Q: What are the target and the starting binder?

A: The target is a methyl-accepting chemotaxis sensory transducer from Comamonadaceae, possibly just one domain of it: MTAVVKEIRLGWSLEVSHLKHQIQAAASWKPETAALRRDLEIMAEVGNEVFGEGTHWIEERTVPTKPE

The binder is an antibody Fv with these heavy and light chains: VH: DVQLVESGGGLVQPGGSRKLSCAASGFTVGDYRMHWVRQAPEMGLEWVAYIQRGGDKGYYGDTVKGRFTISRDNPKNTLFLQMTSLRSEDTAMYYCARLVVSPNEKRRKKNYWGQGTSVTVSS VL: NIMLTQSPSSLAVSAGERVTMSCKSTQSVVFLSFGKDMLAWYQQKPGQSPKLLIYWASNRYSGVPDRFTGSGSGTDFTLTINSVQPEDLAVYYCHQSLGLPTFGGGTKLEIK

Predicted structure:
Amino acid sequence: MTAVVKEIRLGWSLEVSHLKHQIQAAASWKPETAALRRDLEIMAEVGNEVFGEGTHWIEERTVPTKPE
Amino acid sequence: DVQLVESGGGLVQPGGSRKLSCAASGFTVGDYRMHWVRQAPEMGLEWVAYIQRGGDKGYYGDTVKGRFTISRDNPKNTLFLQMTSLRSEDTAMYYCARLVVSPNEKRRKKNYWGQGTSVTVSS
Amino acid sequence: NIMLTQSPSSLAVSAGERVTMSCKSTQSVVFLSFGKDMLAWYQQKPGQSPKLLIYWASNRYSGVPDRFTGSGSGTDFTLTINSVQPEDLAVYYCHQSLGLPTFGGGTKLEIK
């Protein structure tokens, strides 16, 4: 039986990244916490305000924790 | 022509309440994060709150969290700050502002401030 | 919260002199998607609302004279006025917008 953890990150459209040539279109995955989700919501709002609606978002995934 | 006009300030007793308004023209307030920023007499600027674009969620500075509520009436193109449990430390000039800047030549987003409305919390 | 510390708190110079003031943040203000520092400088003249001078650490806002220059990155930022004019009498604030917005404490500039 493998437990799972929910991870979240900030993602963005490739058009935004192309200003920085070869910049990753997403940040690193991190385990979800209430504080992290709030911070990413703020960052997505900032990005969408500057570049337009739909250019930044929160991505989610579920990954197994490693067995011992 | 973008304009932001604050109103609703004045004298209020400690523990009292006051609702500030910011009437906007030249743009739709629902399309932007809208901010309140205050400045106590002879002091620096303090960010107070913003309301998310396209929604109703507000974010607050630690000194006002739990006592102030930011809101907006999109049909009236008006931003509000409901203040409760007022203290002498809340005495300040209150500005509303659209802080975003984008240098895109076709559709630049510009920074705008109102002239402020004064709130004095005193017996 | 990201805190901003400005120095000096005040200074006085003669017209024509070069002025440099500092803003330091407690953590990086770089927005990863487009690689800019979310750091701005505002000017507030006596009795007026603040006016934006510099955004993204080094971009001059529309209508701002060339004598105003923003520089720095990450956590250390500088506003320079390379030939101060009498009308530059103001308090200057840095501001970050990566997270919940915050202002620095201000640097008051006086002209002798």
């Amino acid at each position: 039986m493998t437990a799972v953890v929910k991870e979240i990150r900030l993602g963005w459209s490739l058009e935004v990244s192309h200003l920085k040539h070869q910049i990753q279109a997403a940040a690193s995955w991190k385990p979800e916490t209430a504080a992290l989700r709030r911070d990413l919501e703020i960052m997505a709002e900032v990005g969408n305000e500057v570049f337009g609606e739909g250019t930044h978002w929160i991505e989610e995934r579920t990954v197994p924790t490693k067995p011992e | 022509d973008v304009q932001l006009v604050e109103s609703g300030g004045g004298l209020v007793q400690p523990g009292g309440s006051r609702k500030l308004s910011c009437a906007a023209s030249g743009f739709t307030v629902g399309d932007y994060r809208m901010h309140w920023v205050r400045q106590a007499p002879e002091m620096g600027l303090e960010w107070v709150a913003y309301i998310q674009r396209g929604g109703d969620k507000g974010y607050y500075g630690d000194t006002v969290k739990g006592r102030f509520t930011i809101s907006r009436d999109n049909p009236k193109n008006t931003l509000f700050l409901q203040m409760t449990s007022l203290r002498s430390e809340d005495t300040a000039m209150y500005y509303c502002a659209r802080l975003v800047v984008s240098p895109n030549e076709k559709r630049r987003k510009k920074n705008y401030w109102g002239q402020g409305t004064s709130v004095t919390v005193s017996s | 919260n990201i805190m901003l510390t400005q120095s000096p708190s005040s200074l006085a110079v003669s017209a024509g002199e070069r002025v440099t003031m500092s803003c330091k943040s407690t953590q990086s203000v770089v927005f990863l998607s487009f690689g800019k520092d979310m750091l701005a400088w505002y000017q507030q003249k006596p009795g007026q609302s603040p006016k934006l001078l510099i955004y993204w650490a080094s971009n001059r806002y529309s209508g701002v004279p060339d004598r105003f220059t923003g520089s720095g990155s990450g956590t250390d930022f500088t506003l320079t006025i390379n030939s101060v004019q009498p009308e530059d009498l103001a308090v200057y604030y840095c501001h970050q917008s990566l997270g919940l917005p915050t202002f620095g404490g201000g640097t008051k500039l006086e002209i002798k």

Residues are numbered sequentially along each chain, not by an antibody scheme. All structures here are computed, and so is every verdict on whether a mutation strengthens, weakens or preserves binding.

Q: What does the site look like?

A: It centers on a helical stretch of the target from R38 to F51, which mixes acidic D39, E41, E45 and E49 with hydrophobic I42, M43, V46, V50 and F51. Target L10, W12 and H56 contribute from strands. The heavy chain mostly meets the charged residues, and the light chain the hydrophobic ones. Each trial is compared with the parent sequence, the best design up to that point.

Q: What does heavy Y59K, in CDR-H2, do?

A: It is predicted to destabilize the complex. The tyrosine rests against target R38 and I42, whereas lysine finds no lasting contact. Heavy K57 also loses its salt bridge to target E41, though heavy R33 gains one to E45. A flexible, charged chain is probably a poor substitute for the ring's broad surface.

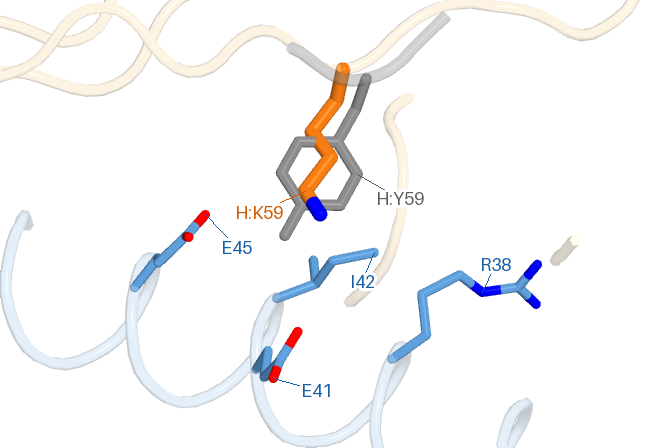
Heavy Y59K near target R38, E41, I42 and E45, with the old side chain in gray, the new one in orange and target residues in blue. Each close-up shows one of several predicted models, with close polar atoms joined by dashes; only those that persist from model to model count as bonds in the text.

Q: And light F31K, in CDR-L1?

A: The prediction is a strongly destabilized complex. The phenylalanine nestles among target L10, M43, V46, G47 and H56. With lysine, the binder cannot be placed reliably, so its contacts are unknown. Burying a charge in this largely nonpolar patch would plausibly be costly.

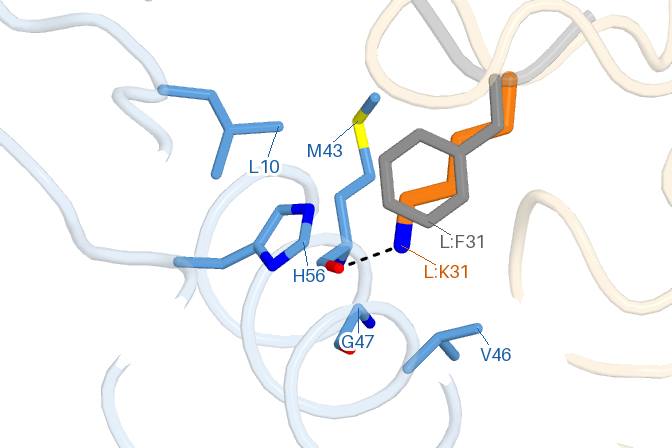
Light F31K with target L10, M43, V46, G47 and H56.

Q: How does heavy Y59E fare?

A: It is expected to destabilize the complex. Glutamate forms a salt bridge with target R38 but gives up the tyrosine's packing on R38 and I42, and heavy R33 loses its bridge to target E49. Since either charge does worse here, the ring's packing seems to be worth more than an ion pair.

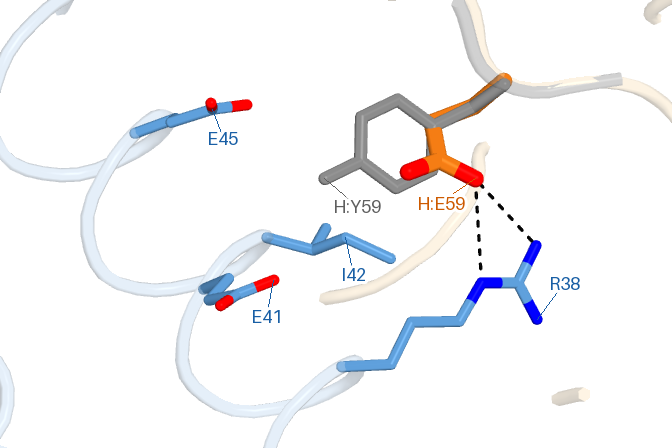
Heavy Y59E with target R38, E41, I42 and E45.

Q: What about light G99T, in CDR-L3?

A: This mutation is predicted to stabilize the complex, and it joins the parent sequence. Glycine only grazes target I42, while threonine packs against target D39. The small branched side chain likely fills unused space, and it may also steady the loop.

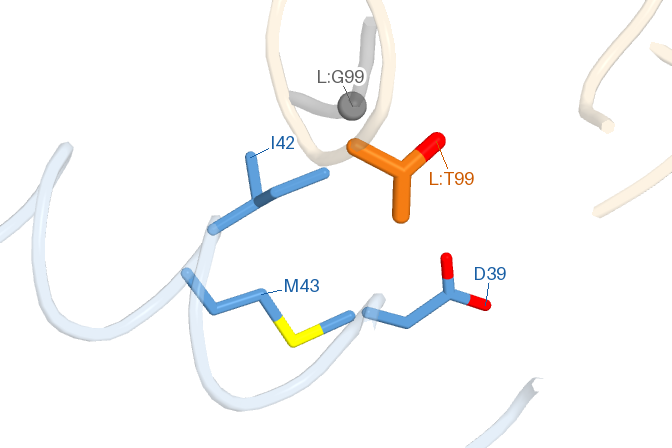
Light G99T with target D39, I42 and M43.

Q: What comes of heavy Y32F, in CDR-H1?

A: Predicted stability is about the same, so the parent sequence keeps tyrosine. Both rings merely brush target E49, which suggests that the hydroxyl does little at the interface.

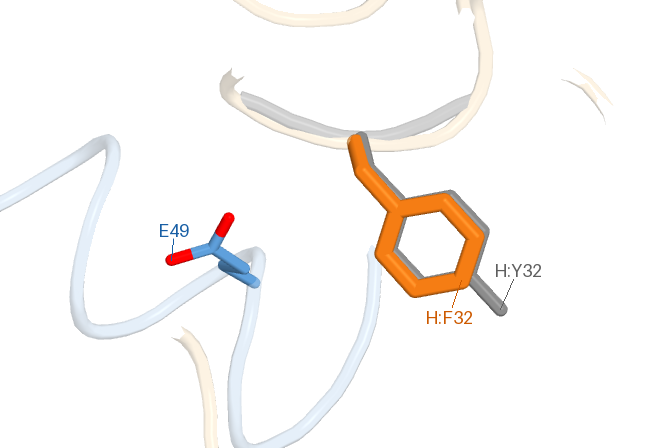
Heavy Y32F with target E49.

Q: And heavy V100H, in CDR-H3?

A: The modelled complex is about as stable as before, and the mutation is not kept. Valine packs against target E49, while histidine has no persistent partner. Heavy R33 switches its salt bridge from target E49 to E45, and heavy Y50 and R53 each lose a hydrogen bond. These losses do not explain the even result, but the valine's contact appears dispensable.

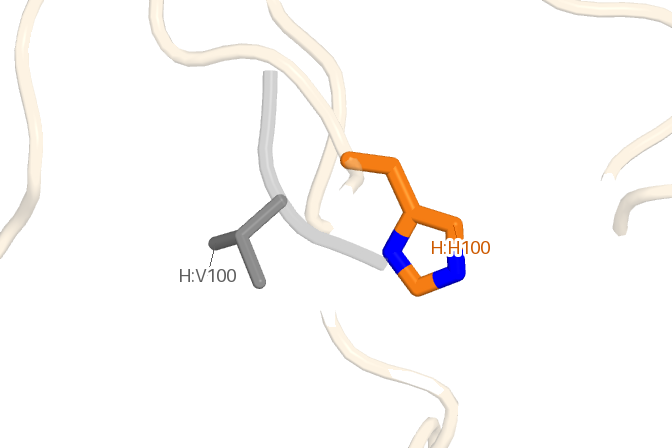
Heavy V100H, with the old binder overlaid on the new pose and no target residue near enough to draw.

Q: What does light T99V do?

A: It is predicted to leave stability essentially unchanged, so threonine stays. Valine has nearly the same shape and packs against target D39 too. That points to small, branched bulk as the useful feature, with no need for the hydroxyl.

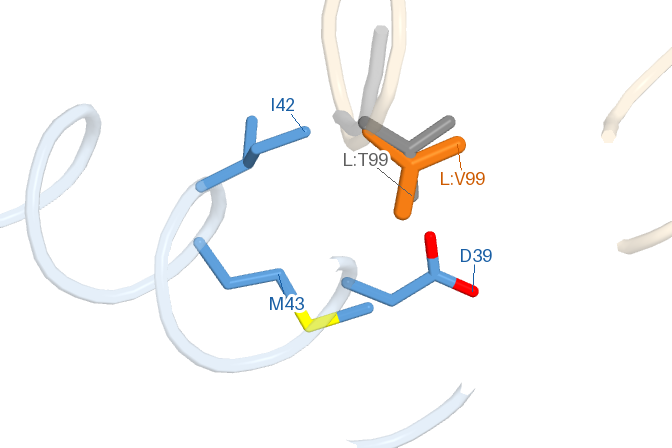
Light T99V with target D39, I42 and M43.

Q: How about heavy N104G, in CDR-H3?

A: It stabilizes the complex in the prediction and is carried forward alongside light T99. Neither asparagine nor glycine holds a contact with the target, so the effect looks indirect. Heavy V101 gains packing on target V46, and heavy R33 moves its salt bridge from E49 to E45. Meanwhile heavy V100 leaves target E49, and heavy R53 loses a hydrogen bond to the target's N48 backbone. Glycine's backbone freedom may let the loop settle more favorably.

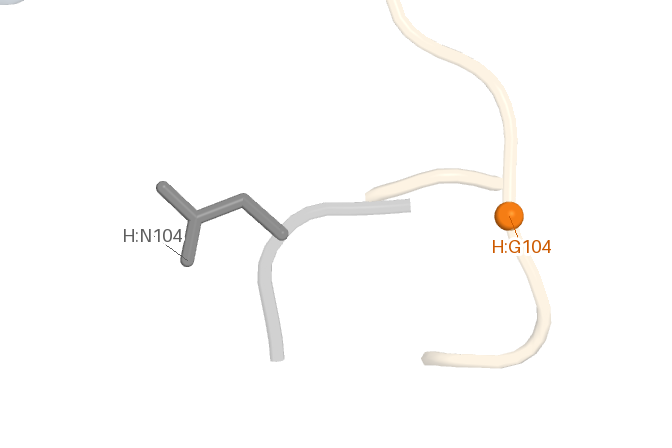
Heavy N104G, with the old binder overlaid on the new pose and no target residue near enough to draw.

Q: What happens with heavy Q52R, in CDR-H2?

A: Computed stability hardly moves, and the parent sequence stands. By now the glutamine only skims target E45, and arginine does the same, while heavy K57 loses its bridge to target E41. A positive charge near an acid seems to offer little unless the two actually pair.

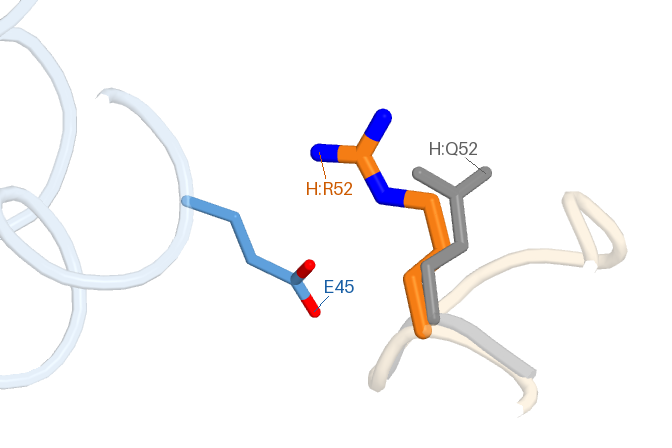
Heavy Q52R with target E45.

Q: And light S97G, in CDR-L3?

A: It is predicted to destabilize the complex. Serine and glycine both make only marginal contact with target V46, so direct contacts do not account for this. Heavy V101 does lose its packing on V46, hinting that the serine helps support the neighboring loops.

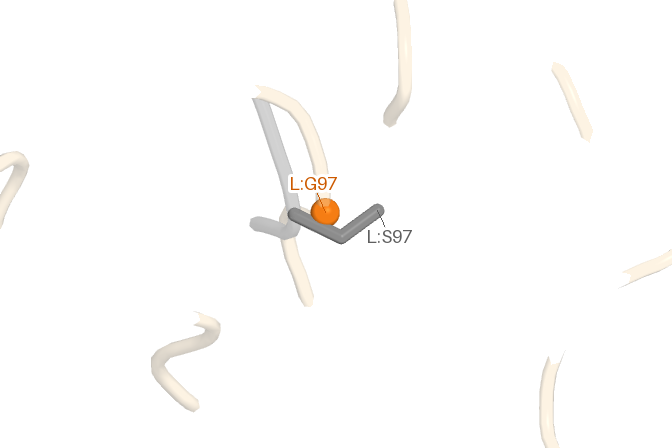
Light S97G, with no target residue near enough to draw.

Q: What is the result of light F31W?

A: A less stable complex is predicted. Tryptophan keeps target V46 and G47 and reaches V50 and F51, but lets go of L10, M43 and H56. The larger ring apparently cannot sit where phenylalanine does. Together with the lysine trial, this suggests the patch selects for both nonpolar character and size.

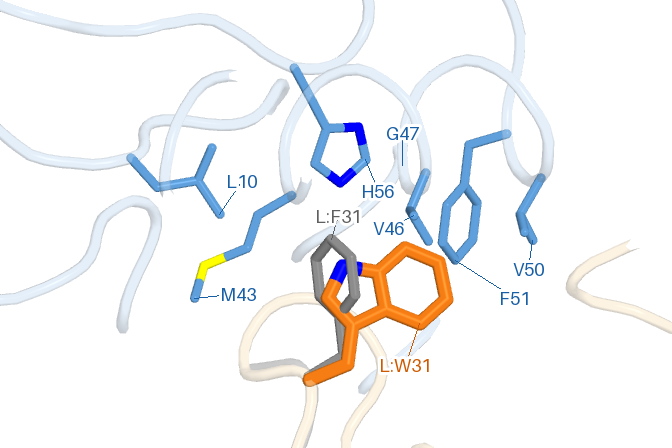
Light F31W with target L10, M43, V46, G47, V50, F51 and H56.

Q: What about heavy R33Y, in CDR-H1?

A: It is expected to destabilize the complex severely. Arginine's salt bridge to target E45 gives way to packing on E45 and E49 and a hydrogen bond to the E45 backbone. Light L100 also loses its hold on target I42. A neutral ring can touch these glutamates but cannot offset their charge, which probably matters more.

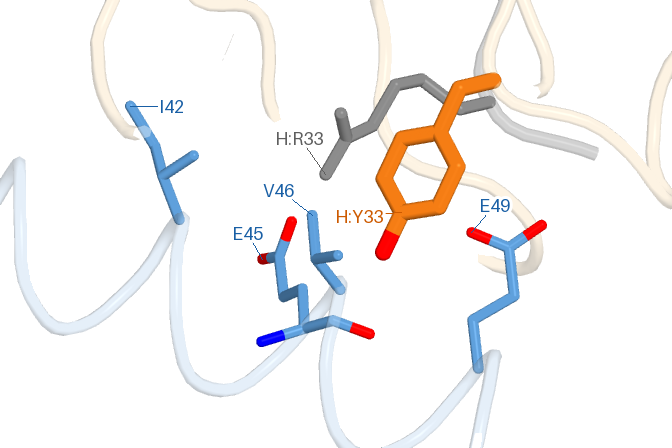
Heavy R33Y with target I42, E45, V46 and E49.

Q: How does light L100W, in CDR-L3, turn out?

A: The complex is predicted to be destabilized. Leucine packs on target R38 and I42. Tryptophan retains R38 and adds a backbone hydrogen bond with D39, but loses I42, which heavy Y50 now contacts. The compact aliphatic side chain seems to fit this part of the helix better.

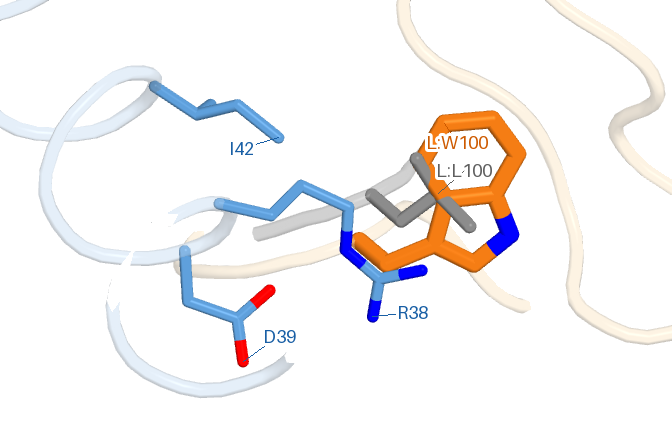
Light L100W with target R38, D39 and I42.

Q: And heavy V101G, in CDR-H3?

A: This mutation is predicted to destabilize the complex. Valine lies against target V46 and E49, and glycine sustains neither contact. Unlike heavy position 104, this position has a side chain that covers target surface, and losing that cover is the likely cost.

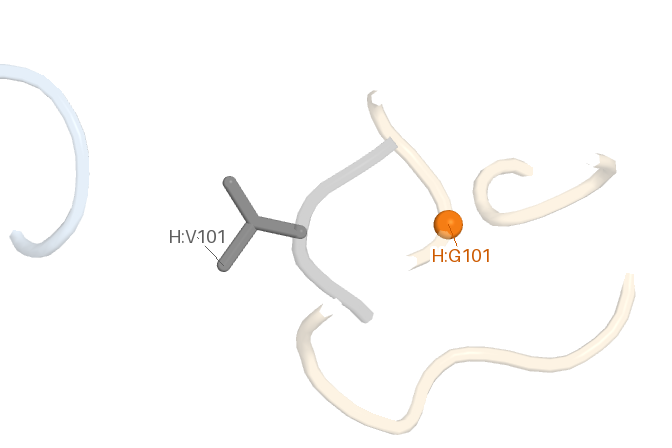
Heavy V101G, with the old binder overlaid on the new pose and no target residue near enough to draw.

Q: What does light S33G, in CDR-L1, do?

A: The model predicts a destabilized complex. Serine packs against target W12 and H56 and hydrogen-bonds to H56. Glycine has only glancing contacts with W12, V16, K20 and Q22. The small polar side chain probably anchors this loop to the target's strands.

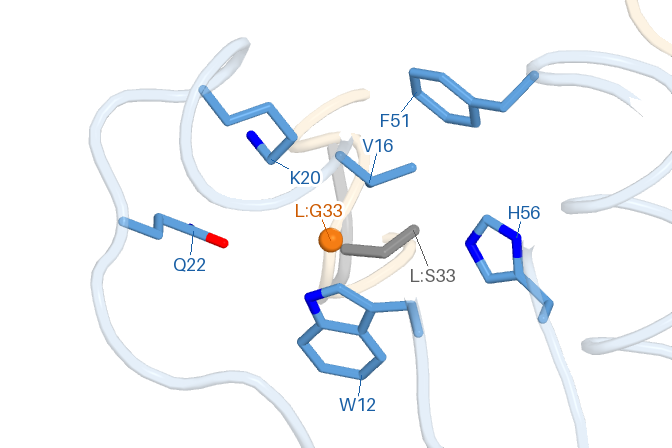
Light S33G with target W12, V16, K20, Q22, F51 and H56.

Q: How does heavy R33M fare?

A: It is predicted to destabilize the complex, though less than tyrosine does. Methionine packs on target E45, V46 and E49 but forms no salt bridge. Heavy Y50, V100 and P103 gain packing, while heavy V101 loses target V46. Both neutral replacements add packing at this position and still fall short, which supports a need for positive charge.

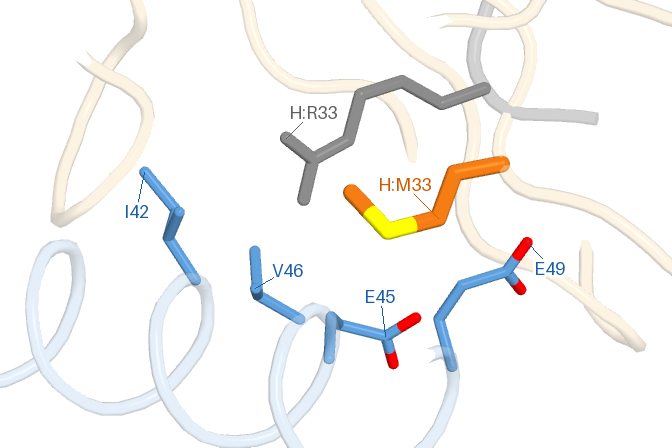
Heavy R33M with target I42, E45, V46 and E49.

Q: What about light T99G?

A: This reversion is predicted to destabilize the complex greatly. Packing on target D39 is replaced by a faint touch on I42. Light L98 also loses target M43, light N1 its hydrogen bond to R38, and heavy V101 its contact with V46. New contacts from heavy R33 and V100 to target E49 do not compensate. With heavy G104 present, the side chain at light 99 seems to help seat much of the surrounding interface.

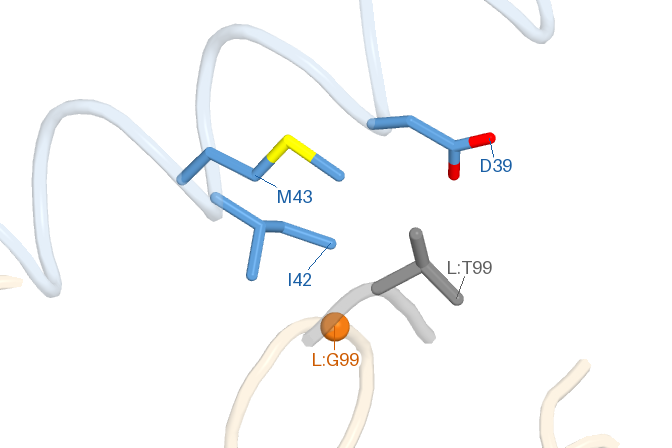
Light T99G with target D39, I42 and M43.

Q: Which design is best overall?

A: The one carrying light G99T + heavy N104G. It is predicted to form a more stable complex than the starting design, with moderate confidence in the modelled interface.

Its sequence is: VH: DVQLVESGGGLVQPGGSRKLSCAASGFTVGDYRMHWVRQAPEMGLEWVAYIQRGGDKGYYGDTVKGRFTISRDNPKNTLFLQMTSLRSEDTAMYYCARLVVSPGEKRRKKNYWGQGTSVTVSS VL: NIMLTQSPSSLAVSAGERVTMSCKSTQSVVFLSFGKDMLAWYQQKPGQSPKLLIYWASNRYSGVPDRFTGSGSGTDFTLTINSVQPEDLAVYYCHQSLTLPTFGGGTKLEIK

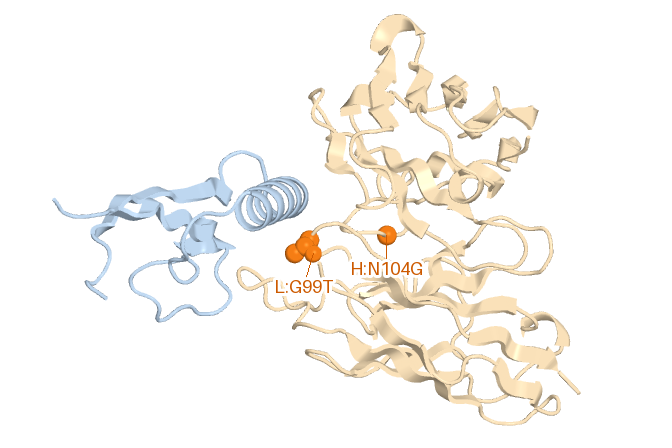
The whole final complex, with the target in pale blue, the binder in pale orange and side chains that differ from the start as orange spheres.

Q: What does this target want from a binder?

A: The predictions favor closely fitted side chains on its nonpolar surface and paired positive charge at its glutamates. Phenylalanine at light 31 suits the patch around target M43 and V46, with serine at light 33 bonding to H56. Tyrosine at heavy 59 and leucine at light 100 cover target R38 and I42, valine at heavy 101 covers V46, and threonine or valine at light 99 meets D39. Arginine at heavy 33 pairs with target E45. Heavy R53 and K57 form further salt bridges, though neither is tested by mutation.

Glycine is favored at heavy 104, away from direct contact, and heavy 32, 52 and 100 tolerate the substitutions tried. The predictions argue against glycine at light 33, 97 or 99 or heavy 101, tryptophan at light 31 or 100, charged replacements for light F31 or heavy Y59, and neutral replacements for heavy R33.